Scientist: The binder, an antibody Fv, covers a patch of helices and loops on an actinomycete CoA-binding protein, where charged side chains surround small and hydrophobic ones. Numbering runs sequentially along each chain.

The target is: MRTRPPIKELRRIYEESRTIAVVGASPDPNKRANVVPAYLKDQGYRIIPVNPNHDEVLGEMCYPSLLEVPDPVDVVDVFRPPIDCPDVARKAVGIGAKVLWLQLGILSDEAAHIAADGGLAFVEDHCIGQMHAMLGLGPGPVHDG

The starting design is: VH: EVQLQESGPSLVKPSQTLSLTCSVTGDSITRGLWSWIRKFPGNKLEYMGYIDARGLTFYHPSLKSRISITRDTSKNQYYLQLNSVTTEDTATYYCARSPYGYWGQGTSVTVSS VL: DIVLTQSPATLSVTPGDSVSLSCRASQSVTADLHWYQQKSHESPRLLIKYIKRRVSGIPSRFSGSGSGTDFTLSINSVETEDFGMYFCQQDKGAVFTFGGGTKLEIK

Modelled complex:
């Protein structure tokens, strides 16, 4: 079952969040995992890329795991296959994140349960950048659907 | 700069509770994952469990019925309680911040009559 | 639980030899595989994290490789301070686990 979070809750997330860890971030400008976090960085969010295969993404130090991130994280934004999402959810809970956000096309019932048990707000199957634009907070990322 | 130090008894009788303290300096236990790990006499390591930044715990399933990990953030300490110990719990116990490579020096615990 | 199987259990070598230690996971751990050294009377020491990332201060003769379920720690030209136990460890699953270890000893 696909449900969209309440608009009031989404707006609060955007307004209260400052630091977004992007799991599966990519340096390839043709990928959503680059375009979306680049958009969020342009909108004033601090972006912390997380990917074991890269040392730097979008001019930011890239960490191999959420467990390596030294600073507090508000939102964990996930560009990983559904099978990896439960692990990401456990780590997001473990570092004290407030929100777990699975990107468009990514759904995991197990990750949702882990987030709920850990007290995290949970979003799945939505583009964090497109929802930001839908709420009138910015122009939105430029990419094909 | 992060330092961890285990303290507690070196001998515990069967059926009693093993209680250990990890004292942490150089970082706050409200960030990261703070673990208890033990090494058995045969050089086998077991990840017993951890307490996270929110104070939530995760335990190895074989220990879940008798393990408790807690913390005191004002003292920057976290604790292990292992109930109903047997001679099979004889091990060197480590506190560690995983996966960052910070370990205490370990404390040897013997469970014996 | 994800089981990590290390082989061989014991490896007897002469200083100067090059060696490879194997770790196999019962299911994919993606990149979440780490290597530790433990010498007698010491705490474990993190050597390699995330398959191949050598920790600061670890000599370049140590390297890691592999993917998914099959991993290797290589030591080029073993030195006398390298003798001891070597463990792999995964933090992909709900329960973190260690391999059974490989003892590296002088021949």
């Amino acid at each position: 079952m696909r449900t969209r979070p309440p608009i009031k809750e989404l707006r609060r997330i955007y307004e209260e969040s400052r630091t977004i860890a992007v799991v599966g971030a990519s340096p390839d400008p043709n990928k959503r995992a680059n375009v979306v976090p680049a958009y969020l960085k342009d909108q004033g969010y601090r972006i912390i890329p997380v990917n074991p295969n890269h040392d730097e993404v979008l001019g930011e130090m890239c960490y191999p795991s959420l467990l390596e991130v030294p600073d507090p994280v508000d939102v964990v934004d996930v560009f990983r296959p559904p099978i990896d999402c439960p692990d990401v959810a456990r780590k997001a809970v473990g570092i004290g994140a407030k929100v777990l956000w699975l990107q468009l096309g990514i759904l995991s019932d197990e990750a949702a349960h882990i987030a709920a048990d850990g007290g995290l707000a949970f979003v799945e199957d939505h583009c964090i950048g497109q929802m930001h634009a839908m709420l009138g907070l910015g122009p939105g990322p430029v990419h094909d659907g | 700069e992060v330092q961890l130090q285990e303290s507690g008894p070196s001998l515990v009788k069967p059926s009693q509770t093993l209680s250990l303290t990890c004292s942490v300096t150089g970082d706050s236990i409200t960030r990261g994952l703070w673990s208890w790990i033990r090494k058995f006499p045969g050089n086998k390591l077991e990840y017993m469990g951890y307490i996270d930044a929110r104070g939530l715990t995760f335990y190895h399933p074989s220990l879940k019925s008798r393990i408790s990990i807690t913390r005191d953030t004002s003292k920057n300490q976290y604790y292990l309680q292992l109930n109903s110990v047997t001679t099979e719990d004889t091990a060197t116990y480590y506190c560690a911040r995983s996966p960052y490579g910070y370990w205490g020096q370990g404390t040897s615990v013997t469970v014996s009559s | 639980d994800i089981v990590l199987t290390q082989s061989p259990a014991t490896l007897s070598v002469t200083p100067g030899d090059s060696v490879s230690l194997s770790c196999r996971a019962s299911q994919s751990v993606t990149a979440d595989l780490h290597w530790y050294q433990q010498k007698s009377h010491e705490s474990p020491r993190l050597l390699i994290k995330y398959i191949k990332r050598r920790v600061s201060g670890i000599p370049s003769r140590f390297s890691g490789s592999g993917s998914g379920t099959d991993f290797t720690l290589s030591i080029n030209s073993v030195e006398t301070e390298d003798f001891g136990m070597y463990f792999c460890q995964q933090d992909k699953g709900a329960v973190f686990t260690f391999g059974g270890g490989t003892k590296l000893e002088i021949k």

Colleague: Every structure and binding effect here is computed, and would need testing by experiment.

Scientist: What does heavy A53V do?

Colleague: It scores above the start and becomes the running best. In CDR-H2, alanine hydrogen-bonds backbone to backbone with target Gly94 and touches Ile95. Valine packs against both, and heavy Arg54 gains a bond to target Gly96's backbone. The branched side chain probably fits more snugly.

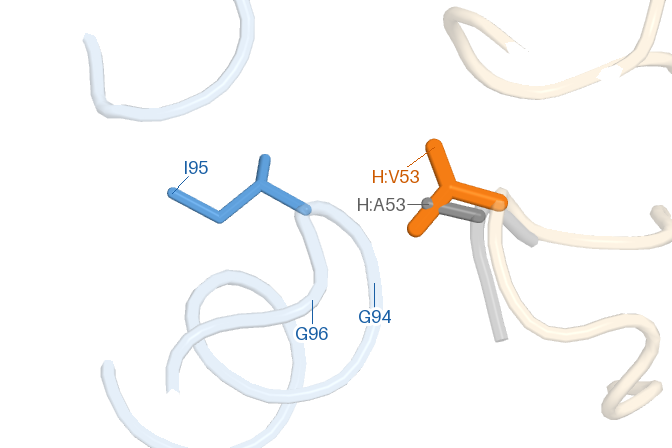
Heavy A53V beside target Gly94, Ile95 and Gly96, with the old side chain gray, the new orange and the target blue. In every panel, a dashed line is a polar contact in that particular model; the description keeps to bonds found in a majority of the models.

Scientist: And heavy L33M/Y100N with light K92S?

Colleague: Predicted affinity is far lower. Methionine in CDR-H1 keeps target Leu67 but loses Gly94, and asparagine in CDR-H3 gives up target Leu67 and Glu68. Serine in CDR-L3 trades salt bridges with target Asp84 and Asp87 for a backbone bond to Arg90. Any of these could contribute.

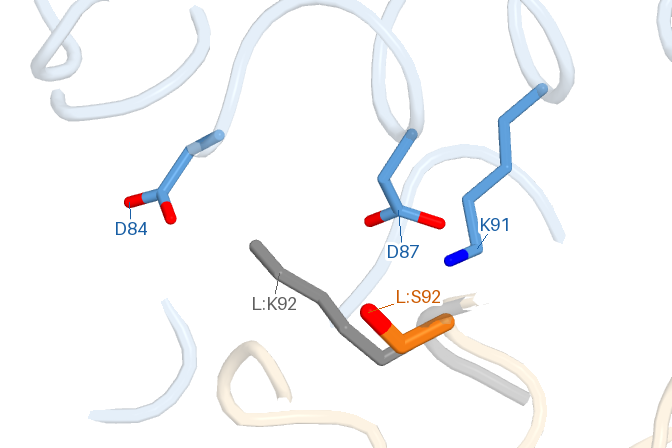
Light K92S with target Asp84, Asp87 and Lys91.

Scientist: What about heavy L33E/D52M/F58Y?

Colleague: It scores far below the running best. Methionine adds contact with target Val93, but glutamate only grazes Leu67, and tyrosine loses phenylalanine's contact with Arg90. A carboxylate may be poorly suited to this nonpolar spot.

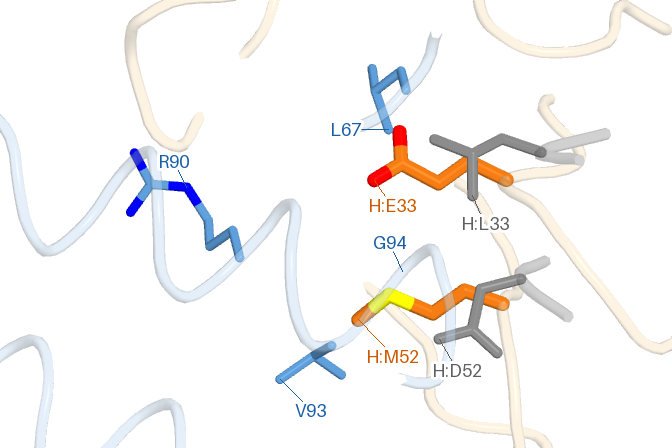
Heavy D52M and L33E near target Leu67, Arg90, Val93 and Gly94.

Scientist: How does heavy L33W/Y100L with light T30S/Y50Q fare?

Colleague: Predicted affinity is much lower. Tryptophan adds contact with target Lys91 and a bond to Gly94's backbone, yet heavy Leu100 lets go of the target. In CDR-L2, glutamine loses tyrosine's hold on target Ser65 and Glu68. Losing those aromatics may outweigh the gains.

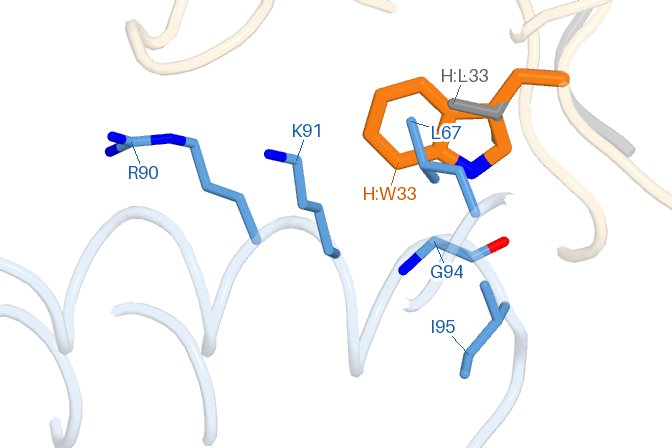
Heavy L33W among target Leu67, Arg90, Lys91, Gly94 and Ile95.

Scientist: And light D91Y alone?

Colleague: That scores far below the running best. Tyrosine packs against target Leu67 and Lys91, but aspartate's backbone bond to Lys91 disappears, as does light Lys92's salt bridge with target Asp84. The ring may disturb CDR-L3, and it removes a negative charge near a lysine.

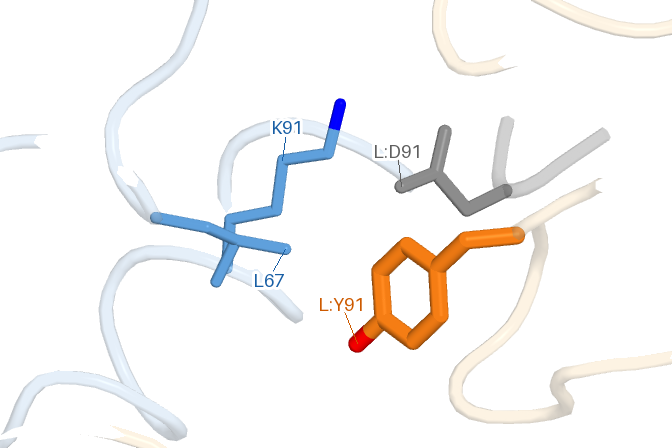
Light D91Y with target Leu67 and Lys91.

Scientist: What happens with heavy R54K/L56N/S98V and light K92R?

Colleague: Predicted affinity is higher, so all four mutations carry forward. Light Arg92 keeps the salt bridge with target Asp84, loses that with Asp87, and bonds to Ile83's backbone. Heavy Val98 brushes target Leu67, and heavy Pro99 now meets Glu68. Heavy Lys54 loses arginine's backbone-directed bonds, and Asn56 makes no lasting contact. No single mutation can take the credit.

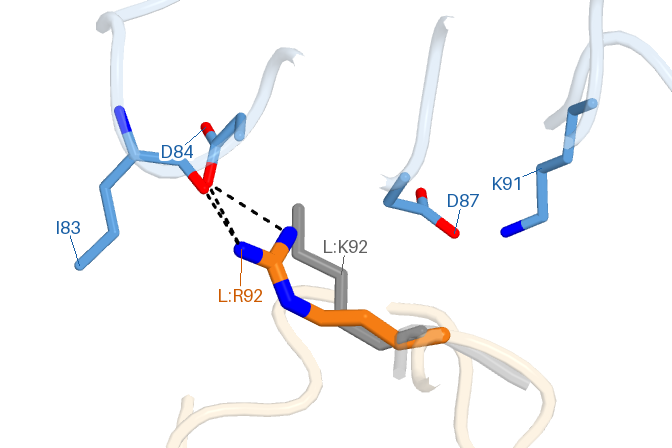
Light K92R near target Ile83, Asp84, Asp87 and Lys91.

Scientist: What does heavy L33I change?

Colleague: It scores about level, so leucine stays. Isoleucine keeps target Gly94 and loses Leu67, suggesting that contact is dispensable here.

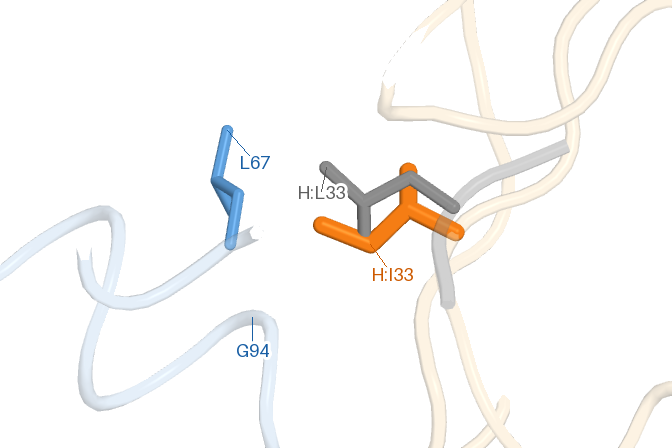
Heavy L33I with target Leu67 and Gly94.

Scientist: And heavy L33K/D52G/G101Y?

Colleague: This variant scores above the running best and replaces it. Lysine keeps target Leu67 and Gly94 and adds Ile95, presumably using its hydrocarbon stem. In CDR-H3, tyrosine packs against and hydrogen-bonds to target Glu68, which glycine did not reach, although light Lys49 loses its salt bridge there. Heavy Gly52 may make room, since heavy Tyr50, Asn56 and Phe58 all gain contacts. These effects cannot be separated.

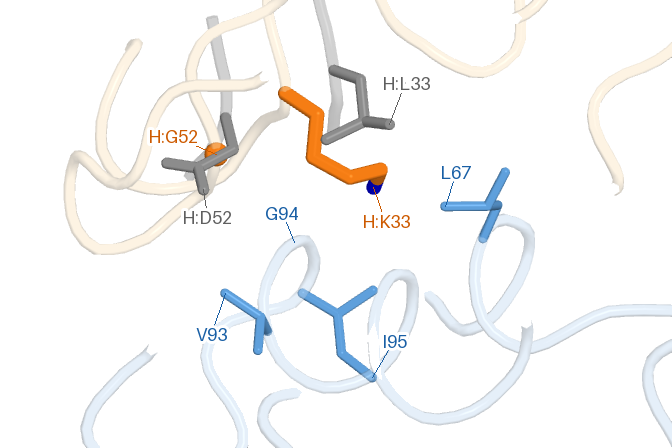
Heavy L33K and D52G beside target Leu67, Val93, Gly94 and Ile95.

Scientist: How about heavy Y50F?

Colleague: Predicted affinity is essentially unchanged, and tyrosine stays. Either ring lies against target Gly94, so the hydroxyl seems unnecessary.

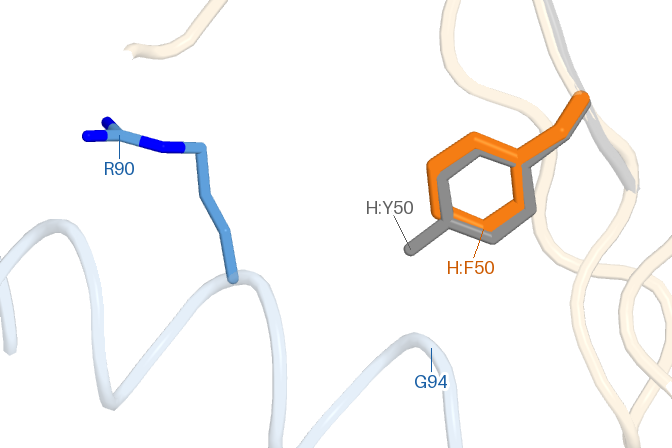
Heavy Y50F near target Arg90 and Gly94.

Scientist: What comes of heavy K33T/V53M with light D91Y?

Colleague: It scores far below the running best. Threonine loses target Leu67 and Ile95, and methionine loses the backbone bond to Gly94. Light Tyr91 keeps aspartate's contacts this time, though its earlier result makes it a suspect too.

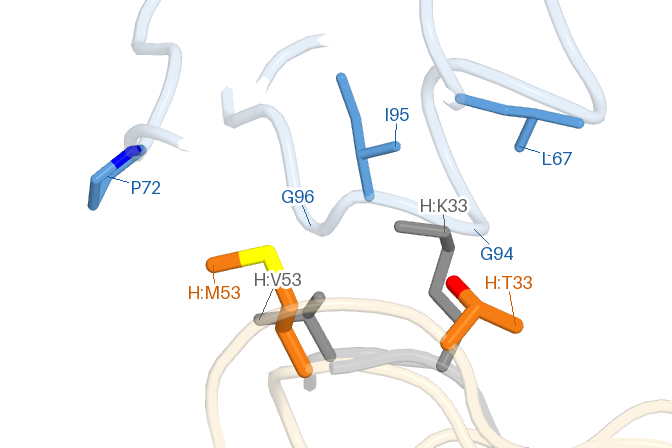
Heavy V53M and K33T with target Leu67, Pro72, Gly94, Ile95 and Gly96.

Scientist: And heavy Y50I/Y101D with light Y50N?

Colleague: Predicted affinity is far lower, and no reliable binding arrangement emerges. The replaced rings covered target Gly94, Pro64, Ser65 and Glu68. Aspartate might also repel Glu68, but the new contacts are unknown.

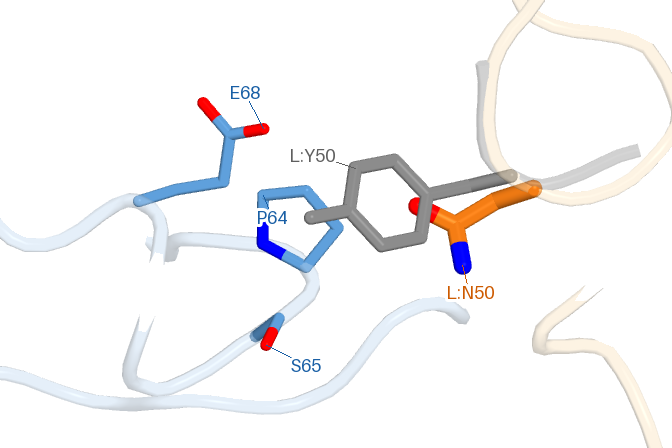
Light Y50N, laid onto the earlier design's pose, with target Pro64, Ser65 and Glu68.

Scientist: What about heavy F58K with light D32Y/Y50Q/R53S?

Colleague: It scores far below the running best, with its placement uncertain. Heavy Phe58 covered target Arg90, Val93 and Gly94. Light Asp32 paired with target Lys91, while light Tyr50 and Arg53 held the stretch around target Pro64 and Pro52. Perhaps too many supports go at once.

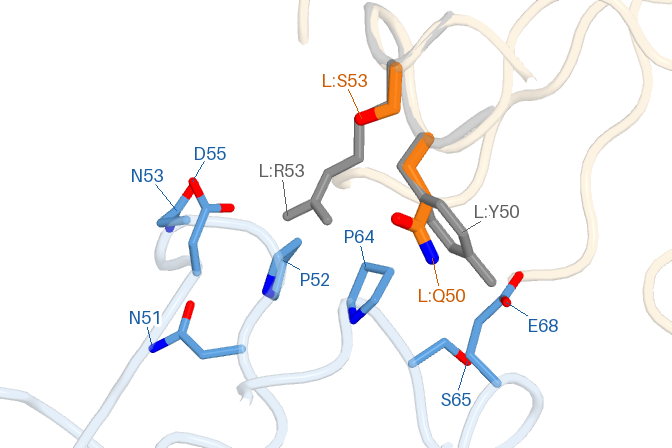
Light Y50Q and R53S, laid onto the earlier design's pose, near target Asn51, Pro52, Asn53, Asp55, Pro64, Ser65 and Glu68.

Scientist: And heavy G52R/F58W/P99L with light Y50W?

Colleague: Predicted affinity is much lower, and the complex cannot be modelled with confidence. Every replacement is larger, so crowding near target Gly94 or Glu68 is plausible, though no contacts confirm it.

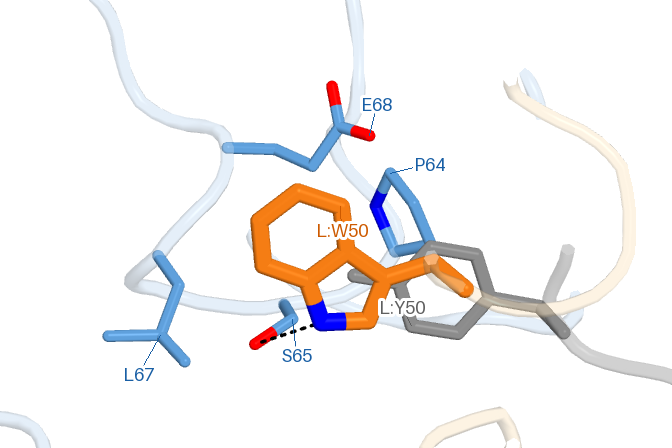
Light Y50W with target Pro64, Ser65, Leu67 and Glu68.

Scientist: What does heavy Y50N do?

Colleague: It scores below the running best. Asparagine loses target Gly94, while heavy Lys33 slips off target Leu67 and Ile95. Since phenylalanine is tolerated, the ring probably both covers the glycine and supports neighboring side chains.

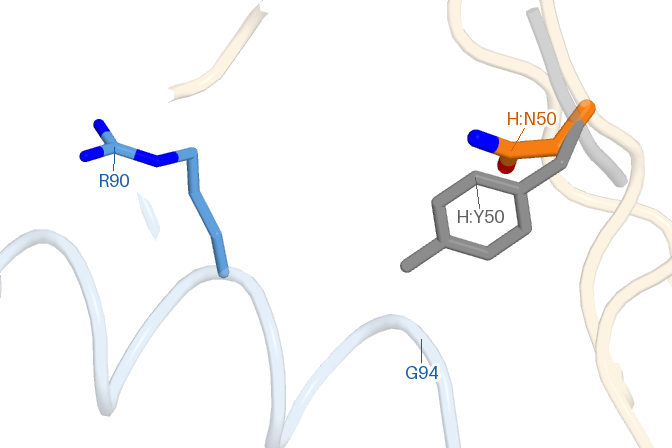
Heavy Y50N near target Arg90 and Gly94.

Scientist: And light R92Y?

Colleague: Predicted affinity is about the same, so arginine stays. Tyrosine keeps the bond to target Ile83 and the packing on Asp84 and Asp87. It swaps the salt bridge for a hydrogen bond and adds a backbone bond to target Arg90. Reach and hydrogen bonding can apparently substitute for charge.

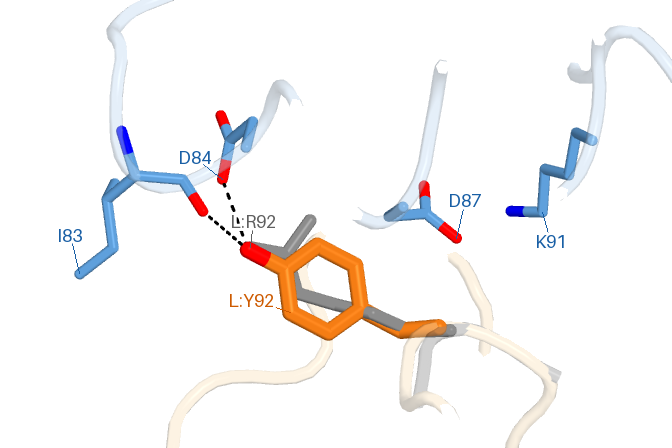
Light R92Y with target Ile83, Asp84, Asp87 and Lys91.

Scientist: How does heavy Y50S/F58S with light D91Y fare?

Colleague: It scores below the running best. Neither serine holds the surface from target Arg90 to Gly94 that the rings covered, and heavy Lys33 loses its packing. Light Tyr91 retains aspartate's contacts. The contacts don't explain why the drop is milder than with light D91Y alone in the earlier design.

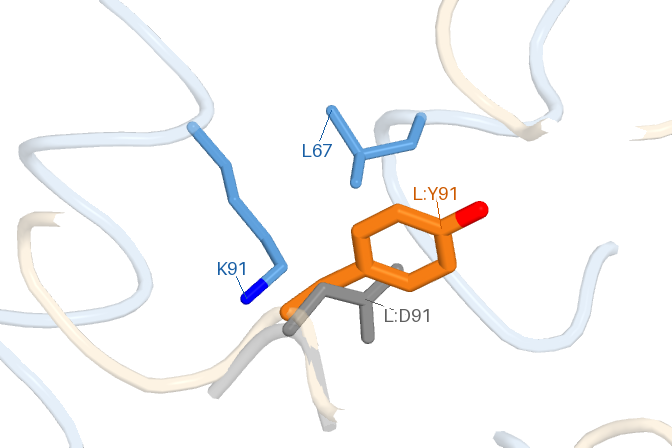
Light D91Y beside target Leu67 and Lys91.

Scientist: And heavy K33Y/P99Y with light D91Y/A94V?

Colleague: Predicted affinity is far lower. The binder shifts: heavy Tyr99 gains a bond to target Ser65, but heavy Tyr33, Tyr50 and Val53 lose target Gly94. Light Tyr91 loses its bond to target Lys91, and light Val94 moves from target Arg90 to Leu67. The added bulk may force that shift.

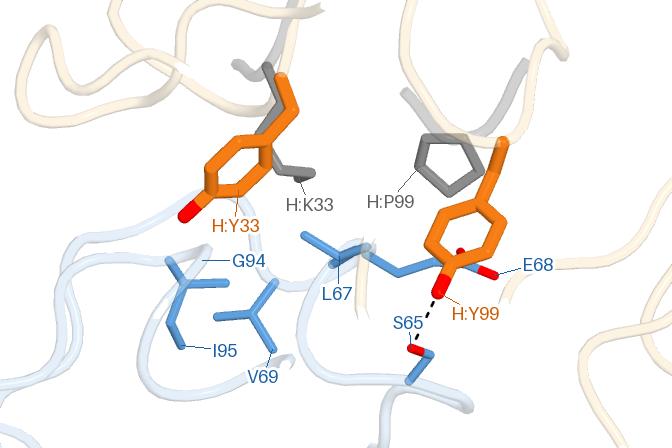
Heavy K33Y and P99Y, with the old binder laid onto the new pose, near target Ser65, Leu67, Glu68, Val69, Gly94 and Ile95.

Scientist: Which design comes out best overall?

Colleague: The one carrying heavy L33K/D52G/A53V/R54K/L56N/S98V/G101Y and light K92R. It scores far above the start, with a confidently predicted interface.

Its sequence is: VH: EVQLQESGPSLVKPSQTLSLTCSVTGDSITRGKWSWIRKFPGNKLEYMGYIGVKGNTFYHPSLKSRISITRDTSKNQYYLQLNSVTTEDTATYYCARVPYYYWGQGTSVTVSS VL: DIVLTQSPATLSVTPGDSVSLSCRASQSVTADLHWYQQKSHESPRLLIKYIKRRVSGIPSRFSGSGSGTDFTLSINSVETEDFGMYFCQQDRGAVFTFGGGTKLEIK

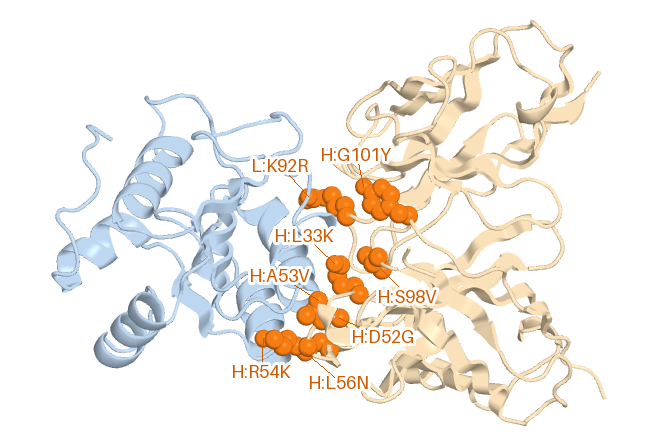
The final complex, with the target pale blue, the binder pale orange and side chains differing from the start as orange spheres.

Scientist: So what does this target want from a binder?

Colleague: The predictions favor close packing around target Gly94 and Ile95, with an aromatic ring at heavy 50 and valine at heavy 53. Lysine at heavy 33, glycine at heavy 52 and phenylalanine at heavy 58 accompany them in the best design. Around target Glu68, they favor tyrosines that both pack and hydrogen-bond, at light 50 and heavy 101, though neither is tested alone.

Target Asp84 and Asp87 appear to suit a long hydrogen-bond donor at light 92, either arginine or tyrosine, while target Lys91 is served by aspartates at light 32 and 91. The predictions argue against tyrosine at light 91, small polar replacements for the interface rings, and enlarging several closely packed positions at once.